# A minibinder for an Arthrobacter aminotransferase

An exposed β-strand offers a binder backbone hydrogen bonds, but forming them means displacing water, and the surrounding side chains must fit as well. At this site on a putative branched-chain-amino-acid aminotransferase from an unclassified Arthrobacter, those side chains mixed hydrophobic groups with charges of both signs.

Target sequence: MLDPGFAVPRGSRRQRETGIDVVLLDRGFDTEAGDRAPWLLLGAKTLSYAVNMAALRYAHKQGADDAIFTSTDGRVLEGPTSTVLLAHVETVDDGAGSARTVKRLITPQLDSGILPGTSQDALFAKAKAAGWELGYGPLVPEDLFDADAVWLISSIRLIAPVNHVDGREIGTPAMRKQLTAELNELFAGIE

Starting binder, 64 residues: MKLKKIKKPEKYTPEEAEGNPLYRYFKFARVGHPFLFQTAENPDRVYVVYVEDGDIYVLTYEIE

A model of the two together, with the target as the first chain:
Amino acid sequence: MLDPGFAVPRGSRRQRETGIDVVLLDRGFDTEAGDRAPWLLLGAKTLSYAVNMAALRYAHKQGADDAIFTSTDGRVLEGPTSTVLLAHVETVDDGAGSARTVKRLITPQLDSGILPGTSQDALFAKAKAAGWELGYGPLVPEDLFDADAVWLISSIRLIAPVNHVDGREIGTPAMRKQLTAELNELFAGIE
Amino acid sequence: MKLKKIKKPEKYTPEEAEGNPLYRYFKFARVGHPFLFQTAENPDRVYVVYVEDGDIYVLTYEIE
């Protein structure tokens, strides 16, 4: 019996157009577990694949489209096959008596670089050039719920806007649609 | 990429932080949990914000 996760579901293309519902899943270890117990091979690609596919199957059984892992100590990690990105839109006073709209892209990525490399992070470079502000750092689930938009990104062509996390709506449909169109335009400029 | 610290660390009480132009980022700061950001106003700067003893600390760096 073949695991349904071996094939790319047809719904992946439609997920970019309609958005997805996700559940938060505890990955079962804290963010420092790999340092304390390196023999567990928590980052090994083969072991992670099986866990990731099981998490996707579990999310589907719960009526969701995908999942976001959290650590036992309460940090947002990533999806089983994707990374997490969120955005905020705010009106700020420019100090000269006028207001401007500031859009911010924020990622929980905490890899070896505190700052992204310009060539590695083409999306963030495009966003900065377009006037977006950037943020990097450990996030908690409350940051997802407070965002104007959240996306799961598995490649530059598979950007999935998140409608709900654990049944709670993220932002508004109108803002989500607007920000997703803008993000897709930034990705298209990378070509 | 190389960062140079360009001024002394700044410290804000929670009340002072709410009036700061960078407040939109201070809300991501947590104890022992630094948050990095870049603004449109100062695109050549990187900021690091964190919380210690109930106050918000900001480190300011310049790229290159």

All structures and effects described here came from computational prediction and assessment of the interface, and none was measured. Each mutant was built on, and compared with, the baseline, meaning the best design up to that point. Edits always refer to the binder.

## The pairing strand and its surroundings

Tyr25→Phe + Leu36→Ile: predicted binding improved over the starting design. In the binder's second helix, Phe25 still lay against target Arg104 and Glu133 but lacked the hydroxyl that had hydrogen-bonded to Glu133. In the third strand, Ile36 kept its backbone pairing and packing with target Tyr136 and lost contact with target Ile114. Isoleucine's β-branched side chain suits strands and may have steadied the pairing, although neither edit was tested alone. Both were carried forward.

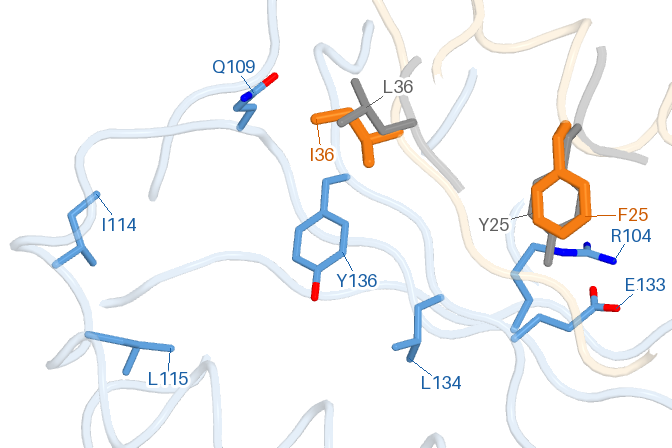
Leu36→Ile and Tyr25→Phe near target Arg104, Ile114, Glu133 and Tyr136, with old side chains in gray, new ones in orange and target residues in blue. Only one of the repeated predictions is pictured each time, with dashes for its possible hydrogen bonds; a bond that most other predictions lack is treated as absent in the text.

The effect of Val31→Pro + Val48→Ala on predicted binding was positive. Neither valine had made steady contact with the target. Pro31, in a loop, only grazed target Arg75, and Ala48, in the fourth strand, remained out of contact. Proline may have stiffened the loop, but the contacts did not explain the gain. This mutant became the baseline.

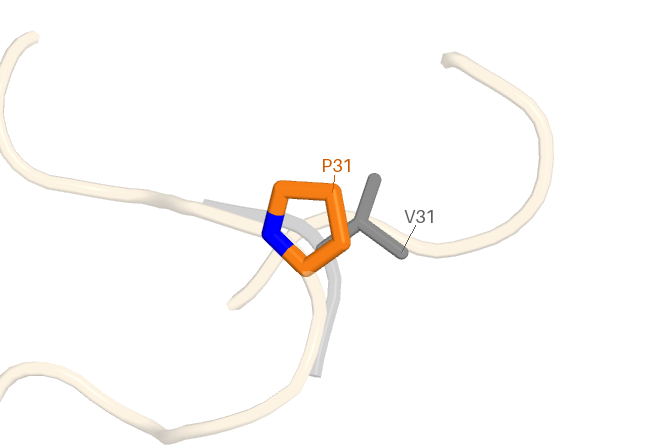
Val31→Pro, with no target residue near enough to be drawn.

The modelled interaction between the target and the Phe26→Leu + Ala40→Thr + Glu64→Gln mutant was essentially unaffected. Helix position 26 and terminal position 64 had no lasting target contact before or after. Loop residue Thr40 stayed against target Glu133 but exchanged alanine's backbone hydrogen bond to it for a hydrogen bond to target Arg100, plausibly an even trade. The baseline was unchanged.

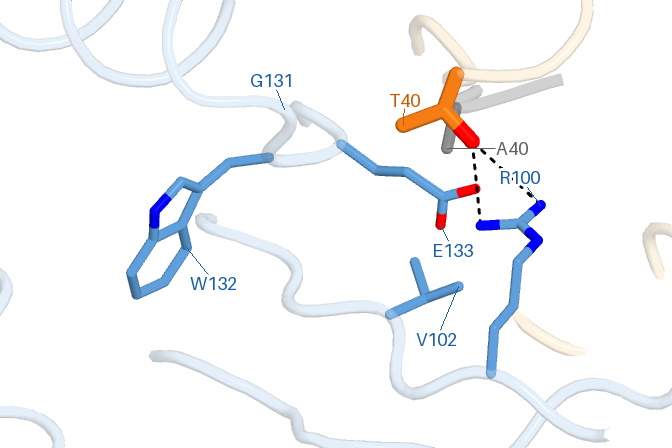
Ala40→Thr beside target Arg100, Gly131 and Glu133.

Gln38→Glu + Ala40→Thr: computed binding held steady against the baseline. On the pairing strand, Glu38 preserved the backbone bonding and packing with target Leu134 and added a salt bridge to target Lys128. Thr40 this time rested on target Gly131, giving up alanine's contacts with target Glu133. That loss, or the cost of stripping water from charged groups, may have offset the bridge. The pair was not adopted.

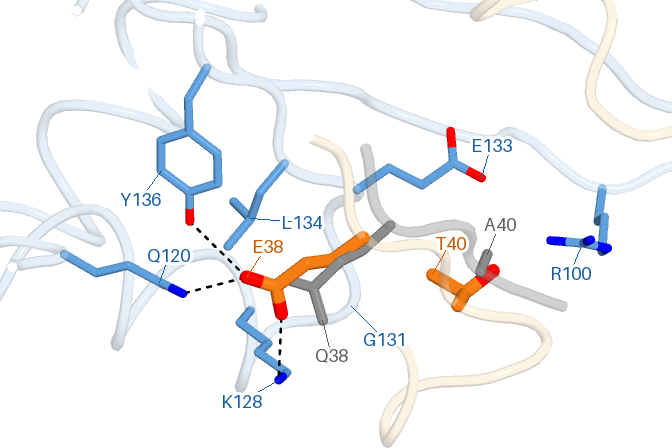
Gln38→Glu and Ala40→Thr among target Lys128, Gly131, Glu133 and Leu134.

The effect of Phe25→Leu + Phe35→Met + Gln38→His on predicted binding was neutral. Leu25 reached target Arg104 but no longer Glu133. On the strand, Phe35 had covered target Ile106 and the Gly135–Gly137 stretch, whereas the flexible Met35 lay further along, over Tyr136–Leu139. His38 kept only the backbone pairing with target Leu134. Binder Phe37 gained contact with target Arg104 and Gly135, perhaps compensating for the lost packing. None of these edits was kept.

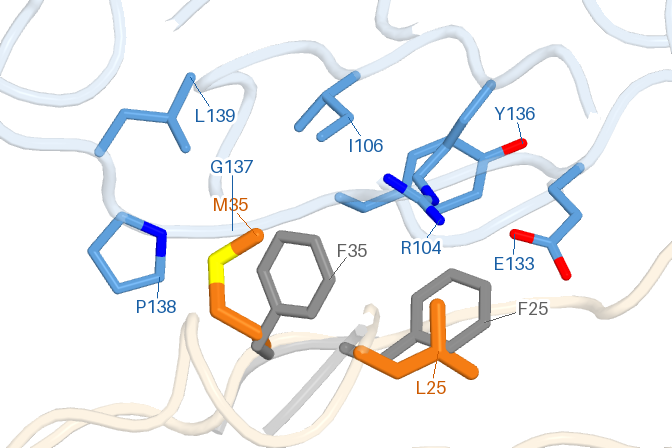
Phe35→Met and Phe25→Leu with target Arg104, Ile106, Glu133 and Tyr136–Leu139.

## The helix over the target's sheet

The predicted interaction between the target and the Arg24→Gln + Lys27→Ala + Phe28→Met mutant suffered severely. Within this helix, Arg24 had formed a salt bridge with target Glu133 and packed against Arg104, Lys27 had only brushed target His88, and Phe28 had rested on target Ile106, Leu139 and Asp143. The mutant could not be placed on the target with confidence, so its contacts were unknown. Removing a charge pair and an aromatic anchor together was a plausible cause. The baseline stood.

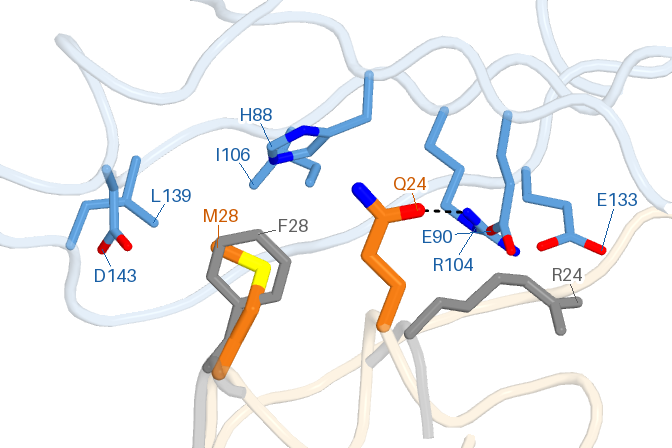
Arg24→Gln and Phe28→Met shown with target Arg104, Ile106, Glu133, Leu139 and Asp143.

Phe28→Tyr + Ala40→Thr + Val51→Leu: modelled binding improved on the baseline. Tyr28 retained the ring's packing on target Ile106, Leu139 and Asp143 and added a hydrogen bond to target His88. Thr40 again moved from target Glu133 to Gly131, while position 51, in the fourth strand, stayed clear of the target. Because Thr40 had already appeared in neutral mutants, the new hydroxyl on Tyr28 was the likeliest contributor, though it was not isolated. All three edits entered the baseline.

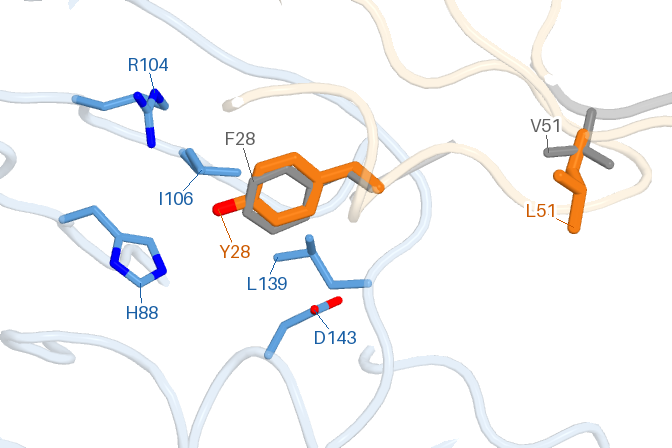
Phe28→Tyr and Val51→Leu, with target His88, Ile106, Leu139 and Asp143.

The effect of Phe25→Leu + Tyr28→Gln + Phe35→Trp on predicted binding was strongly negative. Leu25 hardly reached target Arg104 and Glu133. Gln28 lost tyrosine's packing and hydrogen bond, merely skimming target His88. The larger Trp35 still met target Ile106 but shifted from Gly135 toward Pro138 and Leu139. Leu25 had been tolerated in an earlier combination, which cast more suspicion on the missing ring at 28 or the extra bulk at 35. The mutant was discarded.

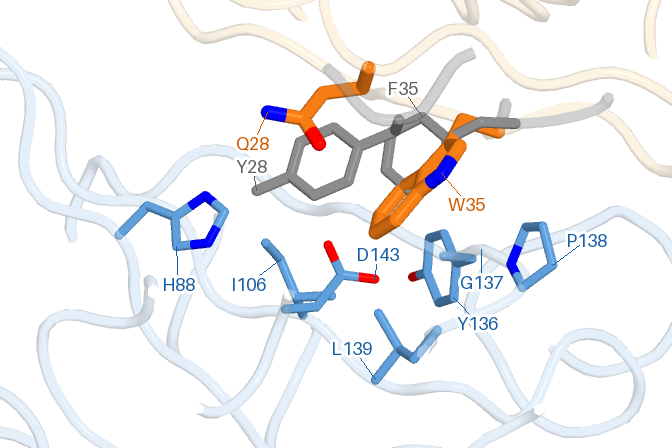
Phe35→Trp and Tyr28→Gln near target His88, Ile106, Pro138 and Leu139.

The computed interaction between the target and the Phe25→His + Lys27→Phe + Pro43→Glu mutant suffered heavily. His25 kept the packing on target Arg104 and Glu133 and hydrogen-bonded to the latter. Phe27 found no stable partner where lysine had grazed target His88, and loop residue Glu43 preserved proline's backbone hydrogen bond to target Lys128. These contacts did not account for so large a drop, although burying a more polar ring or loosening the loop might have contributed. The baseline was retained.

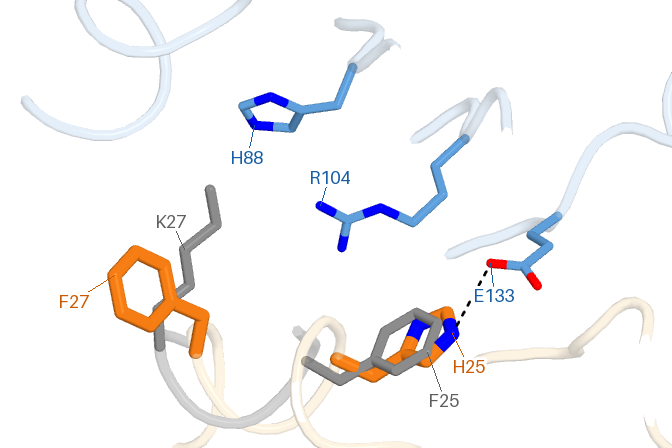
Phe25→His and Lys27→Phe with target His88, Arg104 and Glu133.

## The polar rim around target Lys128 and Arg100

Gln38→Glu + Asp44→Asn: predicted binding stayed level with the baseline. Glu38 again added a salt bridge to target Lys128 while holding onto target Leu134. Loop position 44 made no steady contact as either residue. As before, the bridge brought no evident net gain, and the edits were set aside.

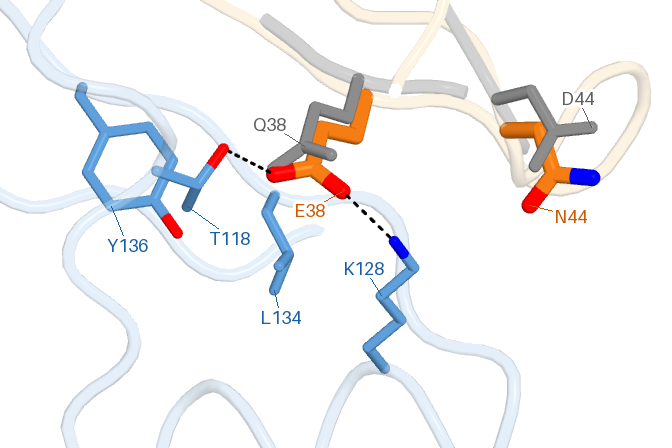
Gln38→Glu and Asp44→Asn, with target Lys128, Leu134 and Tyr136.

The effect of Met1→Arg + Gln38→Glu + Asp44→Asn on modelled binding was positive. Glu38 now hydrogen-bonded to target Tyr136 as well as engaging Lys128 and Leu134, and Asn44 remained out of contact. Only Arg1 distinguished this mutant from the preceding one, so it made the difference in this background. Yet where methionine had lacked a steady contact, arginine merely came near the like-charged target Lys128, which did not explain a gain. It may have acted indirectly by positioning Glu38. All three edits were carried forward.

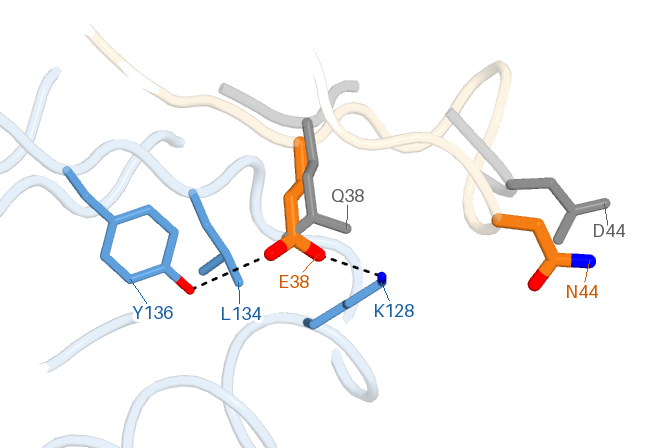
Gln38→Glu and Asp44→Asn in the Arg1 mutant, with target Lys128, Leu134 and Tyr136.

The predicted interaction between the target and the Glu38→Ala + Glu41→Tyr mutant suffered badly. Ala38 kept the backbone pairing with target Leu134 but lost the side-chain contacts with Lys128, Leu134 and Tyr136. In the following loop, Tyr41 gave up glutamate's salt bridge to target Arg100 and gained no replacement. Uncharged residues at 38 had been tolerated earlier, so the loss at 41, or the two losses together, may have mattered more. Both glutamates stayed in the baseline.

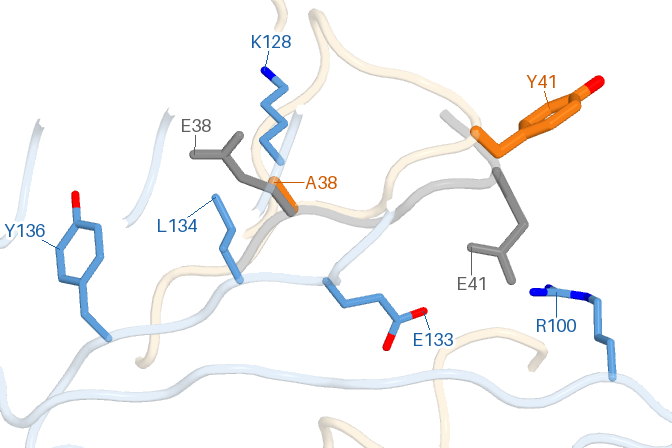
Glu38→Ala and Glu41→Tyr beside target Arg100, Lys128, Leu134 and Tyr136.

Arg1→Tyr + Arg30→Met + Thr40→Gln: computed binding deteriorated relative to the baseline. Tyr1 left the vicinity of target Lys128 and made no stable contact. In the loop after the helix, Met30 lay against target Arg75, Pro138 and Val140 but lacked arginine's salt bridge to target Asp143 and hydrogen bond to the Pro138 backbone. Gln40 gained hydrogen bonds to target Arg100, Gly131 and Glu133, which apparently could not make up for losing the arginines. The mutant was dropped.

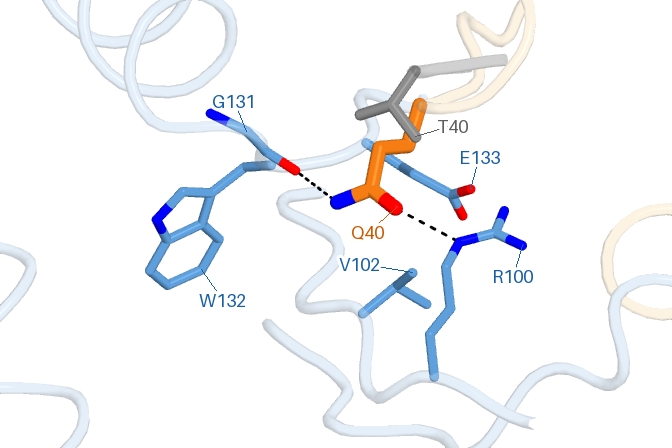
Thr40→Gln among target Arg100, Gly131 and Glu133.

## The helix beside target Arg104 and Glu133

The effect of Arg24→Tyr + Lys27→Asn + Phe37→His on predicted binding was sharply negative. Tyr24 still lay against target Arg104 and hydrogen-bonded to His88, but the salt bridge to target Glu133 was gone. Asn27 lost lysine's faint contact with target His88, and strand residue His37, like the phenylalanine before it, only skirted the target. The missing bridge was a plausible cause, though a polar residue at 37 could also have disturbed the binder's own packing. The baseline did not change.

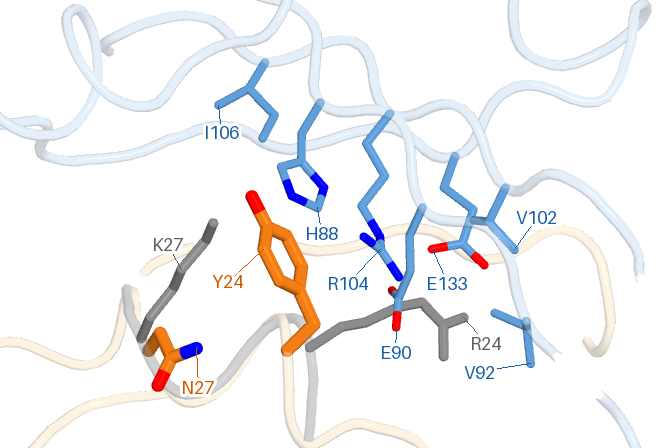
Arg24→Tyr and Lys27→Asn with target His88, Arg104 and Glu133.

The modelled interaction between the target and the Arg24→Met + Phe25→Leu mutant suffered. Met24 settled on target Glu90 and Val92, while Leu25 touched only target Arg104, so both positions lost target Glu133. Binder Lys27 gained a salt bridge to target Glu90, but Tyr28 slipped off target Leu139 and Asp143. Every mutant lacking Arg24 had fared worse, suggesting that its bridge outweighed its closeness to the positive target Arg100 and Arg104, although it was never edited alone. These edits were not kept.

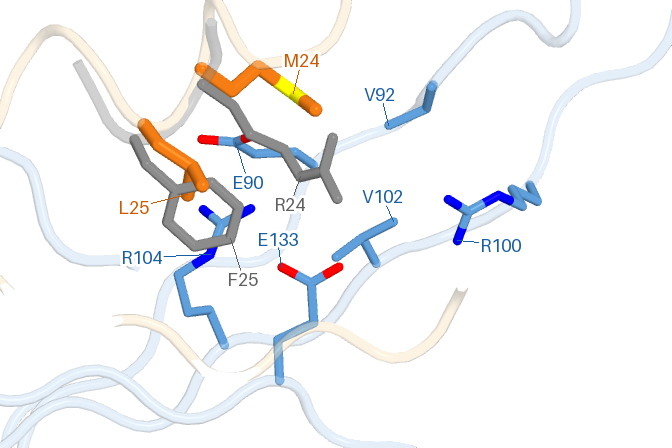
Arg24→Met and Phe25→Leu near target Glu90, Val92, Arg104 and Glu133.

## The complete interface

The best design was the baseline set by Met1→Arg + Gln38→Glu + Asp44→Asn, which also carried Phe25, Tyr28, Pro31, Ile36, Thr40, Ala48 and Leu51 from earlier edits. It was predicted to bind far better than the starting design, with a confidently modelled interface.

Final sequence: RKLKKIKKPEKYTPEEAEGNPLYRFFKYARPGHPFIFETTENPNRVYAVYLEDGDIYVLTYEIE

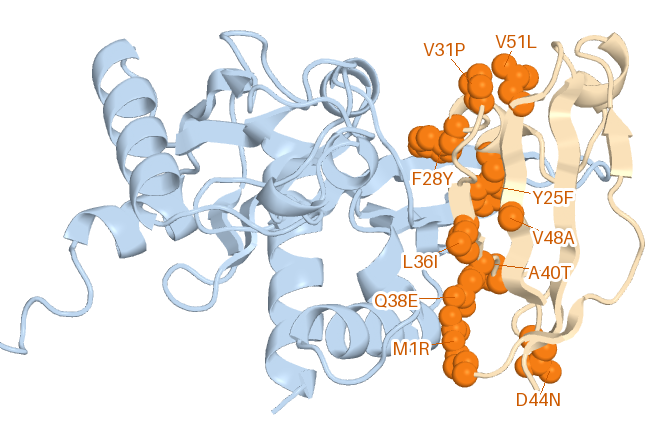
The whole final complex, with the target in pale blue, the binder in pale orange and side chains that differ from the start as orange spheres.

The predictions favored a binder strand paired through positions 36 and 38 with target Tyr136 and Leu134, flanked by aromatic packing. Phenylalanine at 25 suited target Arg104 and Glu133, phenylalanine at 35 covered target Ile106 and the paired strand, and tyrosine at 28 combined packing on target Ile106 and Leu139 with a hydrogen bond to His88. Leucine at 25 and methionine at 35 were tolerated together without benefit.

Around this core, the models favored complementary charges: Arg24 for target Glu133, Arg30 for target Asp143, Glu41 for target Arg100, and Glu38, accompanied by Arg1, for target Lys128. Since the edits came in groups, these preferences were mostly inferences. The predictions argued against removing the ring at 28, against combining several substitutions along the helix face, and against trading the salt bridges at 24, 30 and 41 for neutral side chains, even ones that made new contacts.